Mutations in a minibinder against an Actinomyces acetoin dehydrogenase E2 subunit

The binder covered a patch near the end of the target chain, where a helix presenting leucine, valine, alanines and a histidine lay beside a strand bearing two arginines. The target was the acetoin dehydrogenase E2 subunit (dihydrolipoyllysine-residue acetyltransferase) from Actinomyces, or possibly one domain of it. All structures and outcomes described here were computed predictions, not verified by measurement.

Target sequence: MPDRRYPDGHTVHTRDGSGPGIVLLNGCALAAVGWDEVIAALPGRRIIAVDRPGRRGTSCTALPTLAGETRFLADLLRQTGRGPVIVVAHSMAAFQAEALARTRPGLVAGVVLVDPAVTAGSRVRGRIGAELAWRAADLLLGHELVRRPVARIWRRGLKAQTVRPELIDTSRWRQTWASRQSLAAGTAEWMAFPAQAAELERLREAQKAPAPVGAVIVEAPPPVPLVEAAVLHASFAATRLRRLPGCRHLTMVDAPDQVAEEIRLAAEASAAQAPGAVRAD

Starting binder, 93 residues: MSEDVREVGYAIYSKGSRREAFKLYKRMGAKRFFDAVLRFLYERLSEDELDDMFRDLAAVARSKDREEVKRFFRKYGLKPLDDLADEFLDWLE

The predicted pose of the binder on its target:
């Protein structure tokens, strides 16, 4: 798939195809490789897979913000001019999907949330303190004696999140947890989680109405606390739940065909609601 | 871990008792209690029924109307929770 690197360190991988564009957004500490088998299960579809800074030879230079990531997506989609897209978001990227749908509804035709993160339990830390802590962590990750043990912890954490742990050790996956750049970026994203969750909560408070699109929520066990699930379901105009009991958190790795099926259904539903609906009278 | 769900099911469905439900609510607190109530439904309802439940719940959350909460409770067999309708709305926020 051709790719394009952006000045801020994002890399976007594209495949042309039919139907609405399908934007694939990685969860915290993950990369576009997590979507490989989902992409293979969507032949002929238009794909837009996003790697945040710290992947593909780029560096993360600051804690990512929800507004910043949302702005990048909005600018990317406006530049293509190919109509509204299906946004597919794993885990923490669910915050981006909802924020885009709320702030730029003309760009989003539908949403697929894959084992989405919730805002509950997020404690906002001082932003200056989080930035300083991350810069210290990034500096220390430059040293092999620090990086190697951290990489092992990260690798072990990834393996625990999938029923296919052997994939984490393949050369394609190793890049997500073995390099300084990937570890620094994943750390930045993890440290940014409470602030992004709080930013989304403020957006929800400012916009009483739900995001004006439908969302499919693909859920792996255990379920999030149901109060948080209820808040998430209330945040979209319509929702549908798909439970995948044999999966863990890396649901798109564990059940790529079932995730691809939900993406196809979302794309088909958006086409059926095409503008200029036929008048019966 | 399912102990909360089991206790809620017993108080609300087996006994059908407002008093027992209220006692359990006071002991567990709002967050733990209502999560267990919705988890009880989550474990028993089909995906199609859950789609309906979350749609109804979203409508209740938007309305902020205690009578809509009571209607939701009755639809899902939660009538013993009628006296907790305001607390349920507060929890949804």
């Amino acid at each position: 798939m051709p790719d394009r690197r952006y000045p801020d360190g994002h890399t976007v991988h594209t495949r042309d195809g039919s139907g609405p564009g399908i934007v694939l957004l990685n969860g915290c500490a993950l990369a576009a490789v997590g979507w490989d088998e989902v992409i293979a299960a969507l032949p002929g579809r238009r794909i837009i897979a996003v790697d945040r800074p710290g992947r593909r030879g780029t560096s993360c230079t600051a804690l990512p913000t929800l507004a910043g990531e949302t702005r990048f997506l909005a600018d990317l989609l406006r530049q293509t001019g190919r109509g509204p897209v299906i946004v597919v978001a794993h885990s923490m990227a669910a915050f981006q999907a909802e924020a885009l749908a709320r702030t730029r509804p003309g760009l989003v035709a539908g949403v697929v949330l894959v084992d989405p993160a919730v805002t509950a339990g997020s404690r906002v830390r001082g932003r200056i303190g989080a930035e300083l802590a991350w810069r210290a962590a990034d500096l220390l990750l430059g040293h092999e004696l620090v990086r190697r043990p951290v990489a092992r912890i990260w690798r072990r954490g990834l393996k625990a999140q999938t029923v296919r742990p052997e994939l984490i050790d393949t050369s394609r996956w190793r890049q997500t947890w073995a390099s300084r750049q990937s570890l620094a970026a994943g750390t930045a994203e993890w440290m940014a989680f409470p602030a992004q969750a709080a930013e989304l909560e403020r957006l929800r408070e400012a916009q009483k109405a739900p995001a004006p699109v439908g969302a499919v929520i693909v859920e792996a066990p255990p379920p999030v606390p149901l109060v948080e699930a209820a808040v998430l379901h209330a945040s979209f105009a319509a929702t549908r739940l798909r439970r995948l009991p044999g999966c863990r958190h890396l649901t798109m790795v564990d059940a790529p065909d079932q995730v691809a099926e939900e993406i196809r259904l979302a794309a088909e539903a958006s086409a059926a609601q095409a503008p200029g609906a036929v008048r019966a009278d | 871990m399912s102990e909360d769900v089991r206790e809620v099911g017993y108080a609300i469905y087996s006994k059908g008792s407002r008093r027992e439900a209220f006692k359990l609510y006071k002991r567990m607190g709002a967050k733990r209690f209502f999560d267990a109530v919705l988890r009880f439904l989550y474990e028993r309802l089909s995906e199609d029924e859950l789609d309906d439940m979350f749609r109804d719940l979203a409508a209740v959350a938007r309305s902020k109307d205690r009578e809509e909460v009571k209607r939701f409770f009755r639809k899902y067999g939660l009538k013993p929770l009628d006296d907790l309708a305001d607390e349920f709305l507060d929890w949804l926020e």

In the starting design, the binder's third and fourth helices and the loop between them made most of the contacts, on a stretch of the target from Glu219 to Arg243. Each variant was made from, and compared with, the best design up to that point, called the reference.

The first variant was Y42A+D51E+L92W. Tyr42, in the binder's third helix, had hydrogen-bonded to target Glu219 and lain against Pro223, Leu226 and Arg243. Binder Asp51 had met target Arg240 and the Leu241 backbone, while binder Leu92 only grazed the target helix. As far as predicted binding went, the combination was highly detrimental. The variant could not be placed reliably on the target. Losing the tyrosine ring was a plausible cause, though its effect could not be separated from the others.

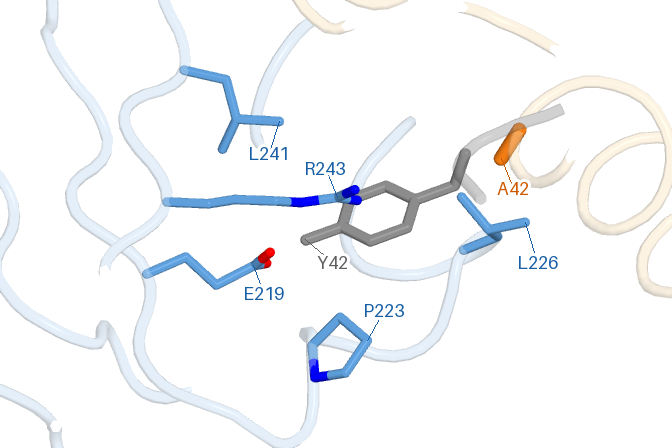
Y42A beside target Glu219, Pro223, Leu226 and Arg243, with the old side chain gray, the new one orange and target residues blue. Each close-up shows one of several predicted models, with close polar atoms joined by dashes; the text counts only contacts that most of the models share.

In L38K+L45N+F54V, binder Leu38 had rested on target Leu226, and the backbone of loop residue Leu45 had bonded to target Arg243. Phe54, in the fourth helix, had covered target Ala229, Ala230 and His233. These mutations within the binding region strongly disfavored modelled binding, and no dependable arrangement emerged. A new charge and a smaller side chain probably suited the largely nonpolar target helix poorly.

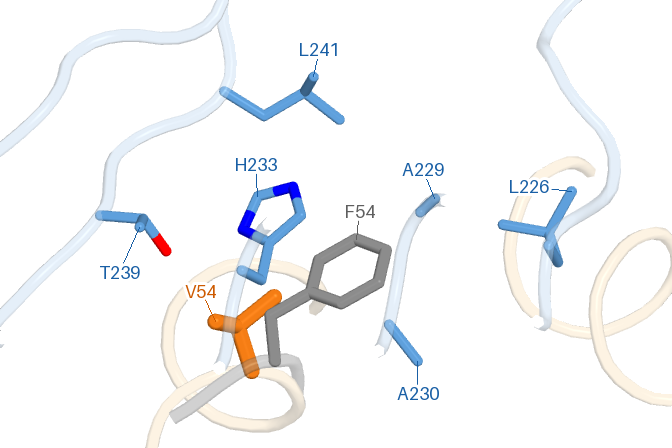
F54V, laid onto the earlier design's pose, near target Ala229, Ala230 and His233.

L38I changed only the third-helix leucine that touched target Leu226. This variant's predicted affinity decreased sharply, and its position on the target became uncertain. Isoleucine matches leucine in size and is also nonpolar, but it branches closer to the backbone, which suggested that shape or helix preference mattered here.

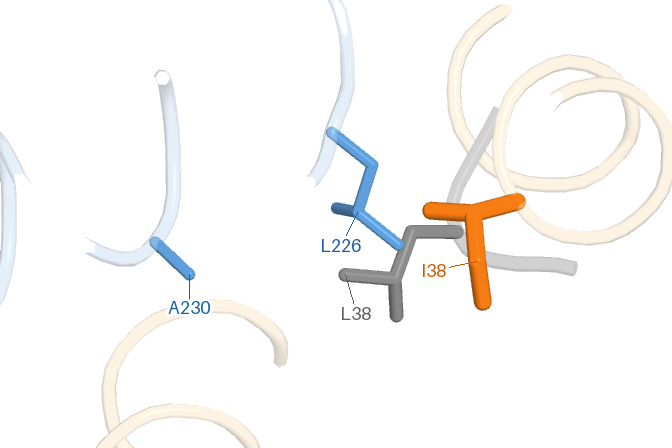
L38I near target Leu226 and Ala230.

Next came K31M+L50I+D51M. Binder Lys31 had made no lasting contact, whereas Leu50 and Asp51, in the fourth helix, had both engaged target Leu241, by packing and by a hydrogen bond to its backbone respectively. Together the mutations tended to worsen computed binding greatly, leaving no trustworthy complex. The two changes facing the target strand were the likelier causes, since methionine cannot bond as aspartate does and isoleucine alters the packing.

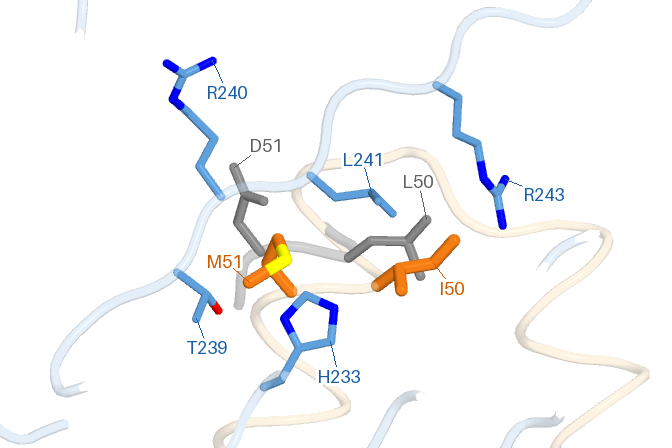
D51M and L50I near target Thr239, Arg240 and Leu241.

E47D shortened a glutamate at the start of the fourth helix that had hydrogen-bonded to the backbone of target Arg243. When it was introduced into the binder, predicted binding improved. Asp47 kept that bond, and also lay against Arg243 and formed a salt bridge with it. The shorter side chain seemingly put the same charge in a better place. This variant became the reference.

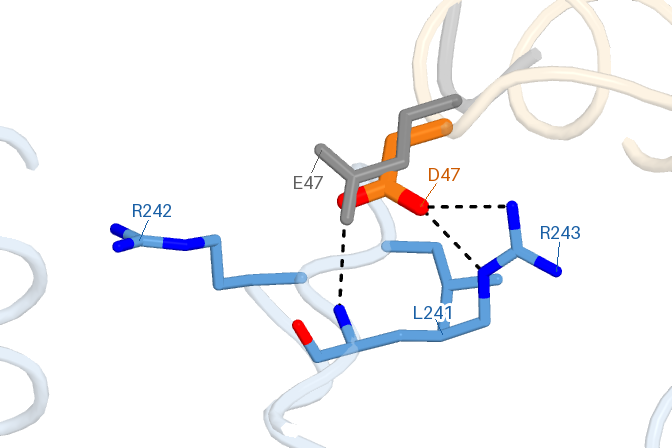
E47D near target Leu241, Arg242 and Arg243.

D51W replaced the binder aspartate that touched target Arg240 and bonded to the Leu241 backbone. The outcome was a large loss of predicted binding. No convincing placement was found, perhaps because the bulky indole could neither fit beside the strand nor reproduce the carboxylate's hydrogen bonding.

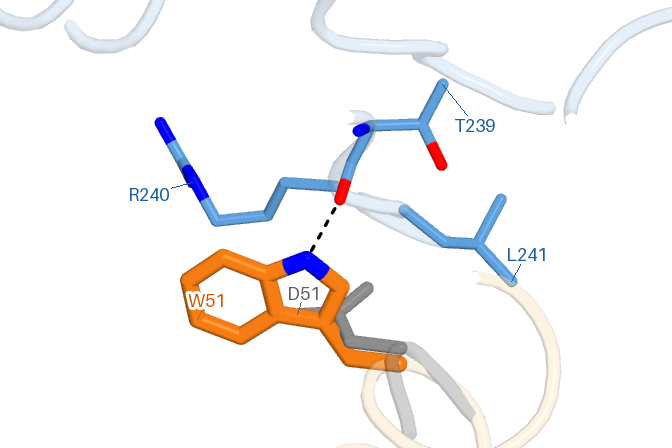
D51W near target Thr239, Arg240 and Leu241.

K23R+S46P+K64G altered two binder lysines with no steady target contact, in the second helix and a loop, and a loop serine that brushed target Arg243. For computed binding, the set was highly beneficial, and it joined E47D in the reference. The mutated positions gained no contacts, but others shifted. Binder Asp51 and Arg55 formed hydrogen bonds to target His233 and Thr239 respectively, binder Phe54 reached target Leu226, and binder Ala58 left target Ala234. Proline may have stiffened the entry to the fourth helix, although no variant tested it alone.

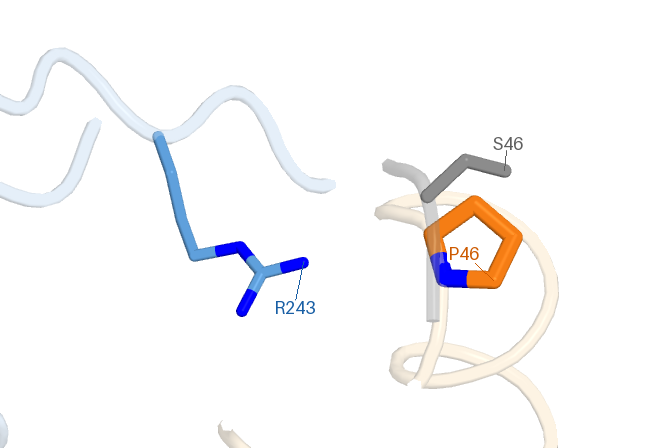
S46P near target Arg243.

L38Q+L50W+F54K changed three nonpolar binder residues: Leu38 on target Leu226, Leu50 on target Leu241 and Arg243, and Phe54 on the target helix. These mutations in the binding region were predicted to disfavor binding heavily, and the complex had no reliable structure. Polar groups facing nonpolar surface, crowding by tryptophan, or both could have been responsible.

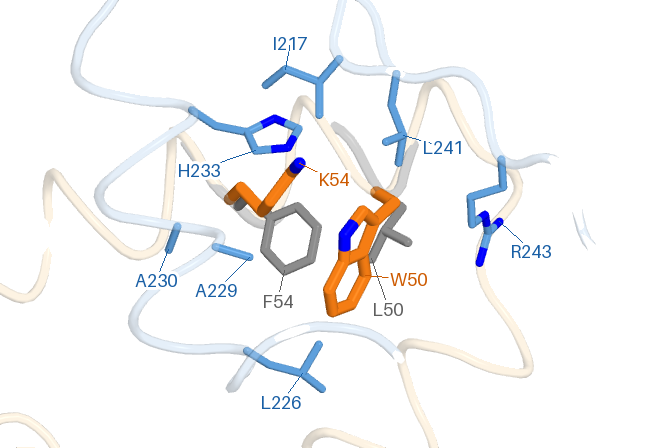
F54K and L50W, laid onto the earlier design's pose, near target Leu226, His233, Leu241 and Arg243.

In R39E+D47S+L50F, binder Arg39 had only skimmed target Leu226, while binder Asp47 had held the salt bridge to target Arg243 and, like Leu50, had pressed against the strand. The variant's expected affinity fell steeply, with no credible fit to the target. Serine could not keep the salt bridge and phenylalanine may have been too large, but their separate contributions remained unknown.

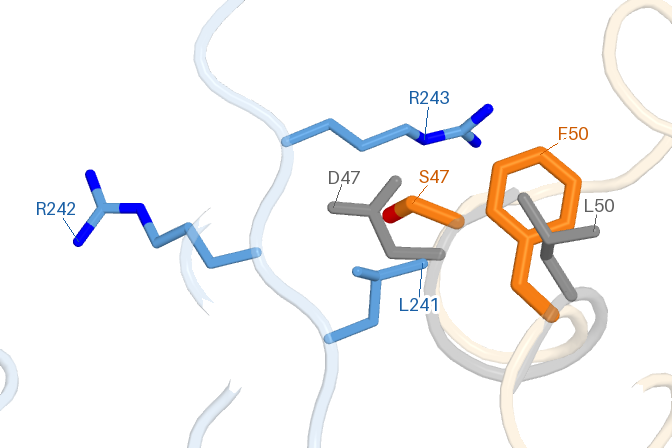
D47S and L50F, laid onto the earlier design's pose, near target Leu241, Arg242 and Arg243.

Y42R exchanged the binder tyrosine that bonded to target Glu219 and sat among Pro223, Leu226 and Arg243. This mutation tended to make modelled binding much worse, and the binder could no longer be positioned with confidence. Although arginine might have paired with Glu219, it lacked the ring and brought positive charge near Arg243. Loss of ring packing would also fit the earlier variant containing Y42A.

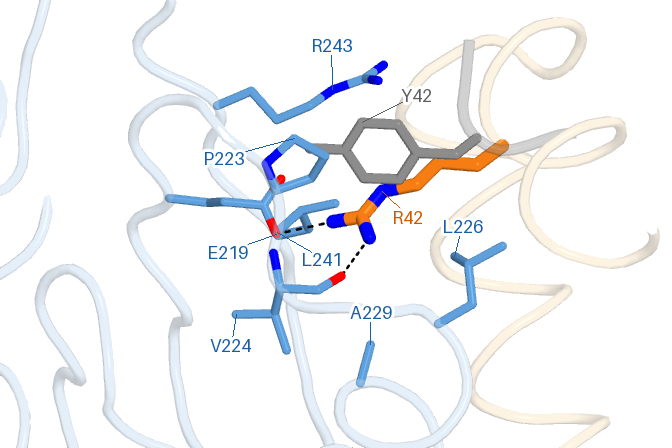
Y42R near target Glu219, Pro223, Leu226 and Arg243.

D51Y replaced the binder aspartate that by now hydrogen-bonded to target His233 and Thr239. Once it was introduced, predicted binding weakened greatly. Tyr51 leaned on target Ala238 and Thr239 but made neither bond, and binder Arg55 lost its own bond to Thr239. As with tryptophan, an aromatic ring apparently could not stand in for a compact polar group.

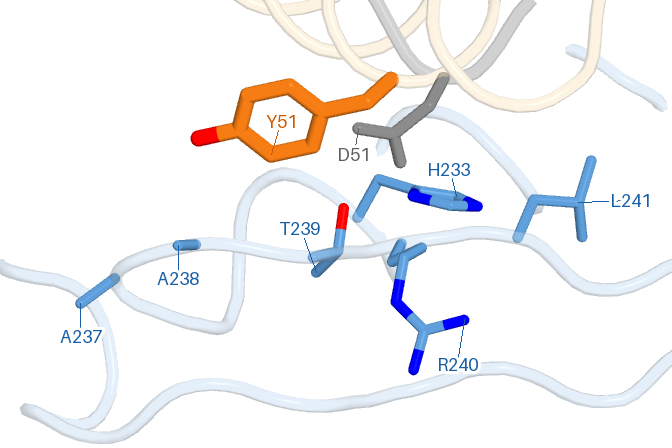
D51Y near target His233, Ala238 and Thr239.

R74K swapped one basic residue for another in the binder's fifth helix, where the arginine had no persistent contact with the target. The outcome was a loss of computed binding. Lysine made no steady contact either, so the interface did not explain the result.

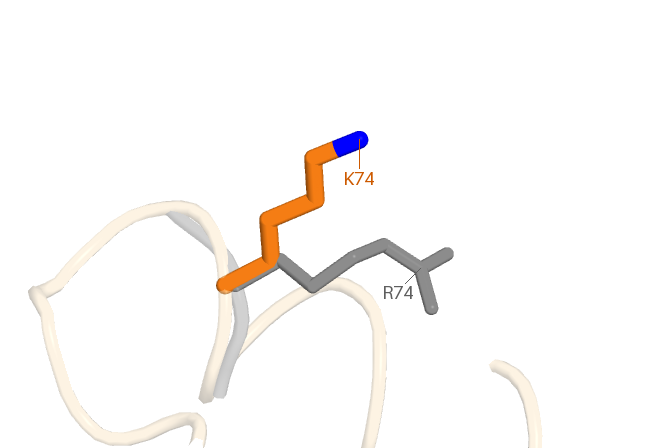
R74K, with no target residue close enough to be drawn.

F54L replaced the binder ring that covered target Leu226, Ala229, Ala230 and His233. As far as predicted binding went, it was beneficial, and it was carried into the reference. Leu54 touched the same residues. Elsewhere, binder Asp47 gained contact with target Arg242, and binder Tyr42 lost its hydrogen bond to target Glu219. Leucine may have covered the patch with less bulk, letting the fourth helix settle more comfortably.

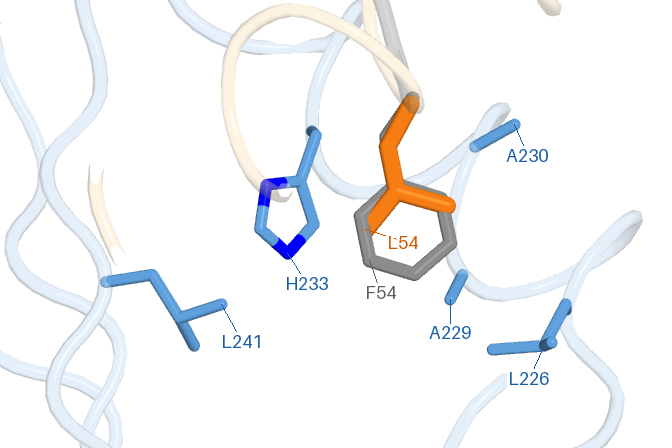
F54L near target Leu226, Ala229, Ala230 and His233.

L54R put a charge in place of the new leucine, which lay on target Leu226, Ala229, Ala230 and His233. This mutation within the binding region strongly disfavored modelled binding. Arg54 formed a salt bridge with target Glu219 and a hydrogen bond to His233, but no longer touched Leu226. Those bonds probably failed to repay the cost of burying a charge against nonpolar surface, consistent with the variant containing F54K.

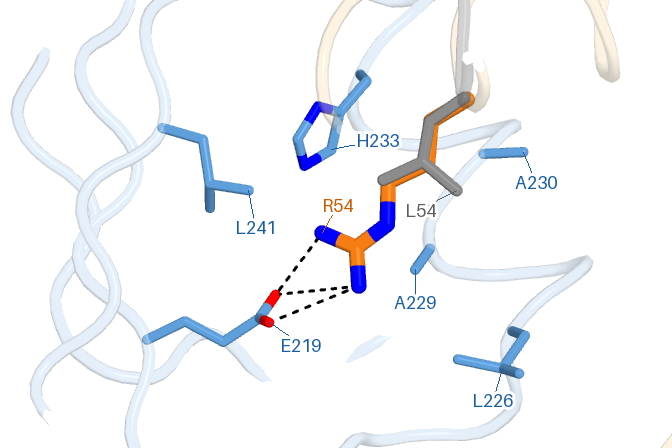
L54R near target Glu219, Leu226 and His233.

The best design overall was K23R+S46P+E47D+F54L+K64G. It was predicted to bind far better than the starting binder, and its interface was modelled with confidence.

Final binder: MSEDVREVGYAIYSKGSRREAFRLYKRMGAKRFFDAVLRFLYERLPDDELDDMLRDLAAVARSGDREEVKRFFRKYGLKPLDDLADEFLDWLE

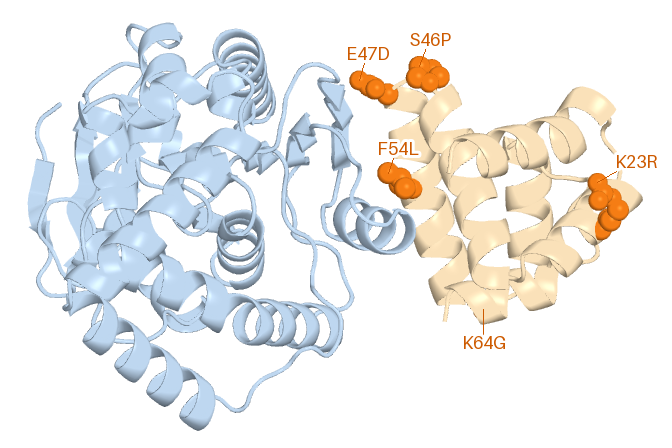
The whole final complex, with the target pale blue, the binder pale orange and side chains that differ from the start as orange spheres.

The predictions favored a binder that laid well-fitted nonpolar side chains on the target helix and polar ones along the neighboring strand. On the helix side, that meant leucine at binder position 38 against target Leu226, leucine in preference to phenylalanine at 54, and tyrosine at 42, whose ring seemed to matter more than its bond to target Glu219. Binder Leu57, Ala58 and Trp91 extended this surface but were never varied.

Along the strand, the predictions favored aspartate at binder position 47, paired with target Arg243, and aspartate at 51, bonded to target His233 and Thr239 alongside binder Arg55. Binder Leu50 stayed against target Leu241 and Pro46 led into the fourth helix, though both positions were varied only in combinations. The changes to avoid were isoleucine at 38, arginine at 42 or 54, and large aromatic residues at 51.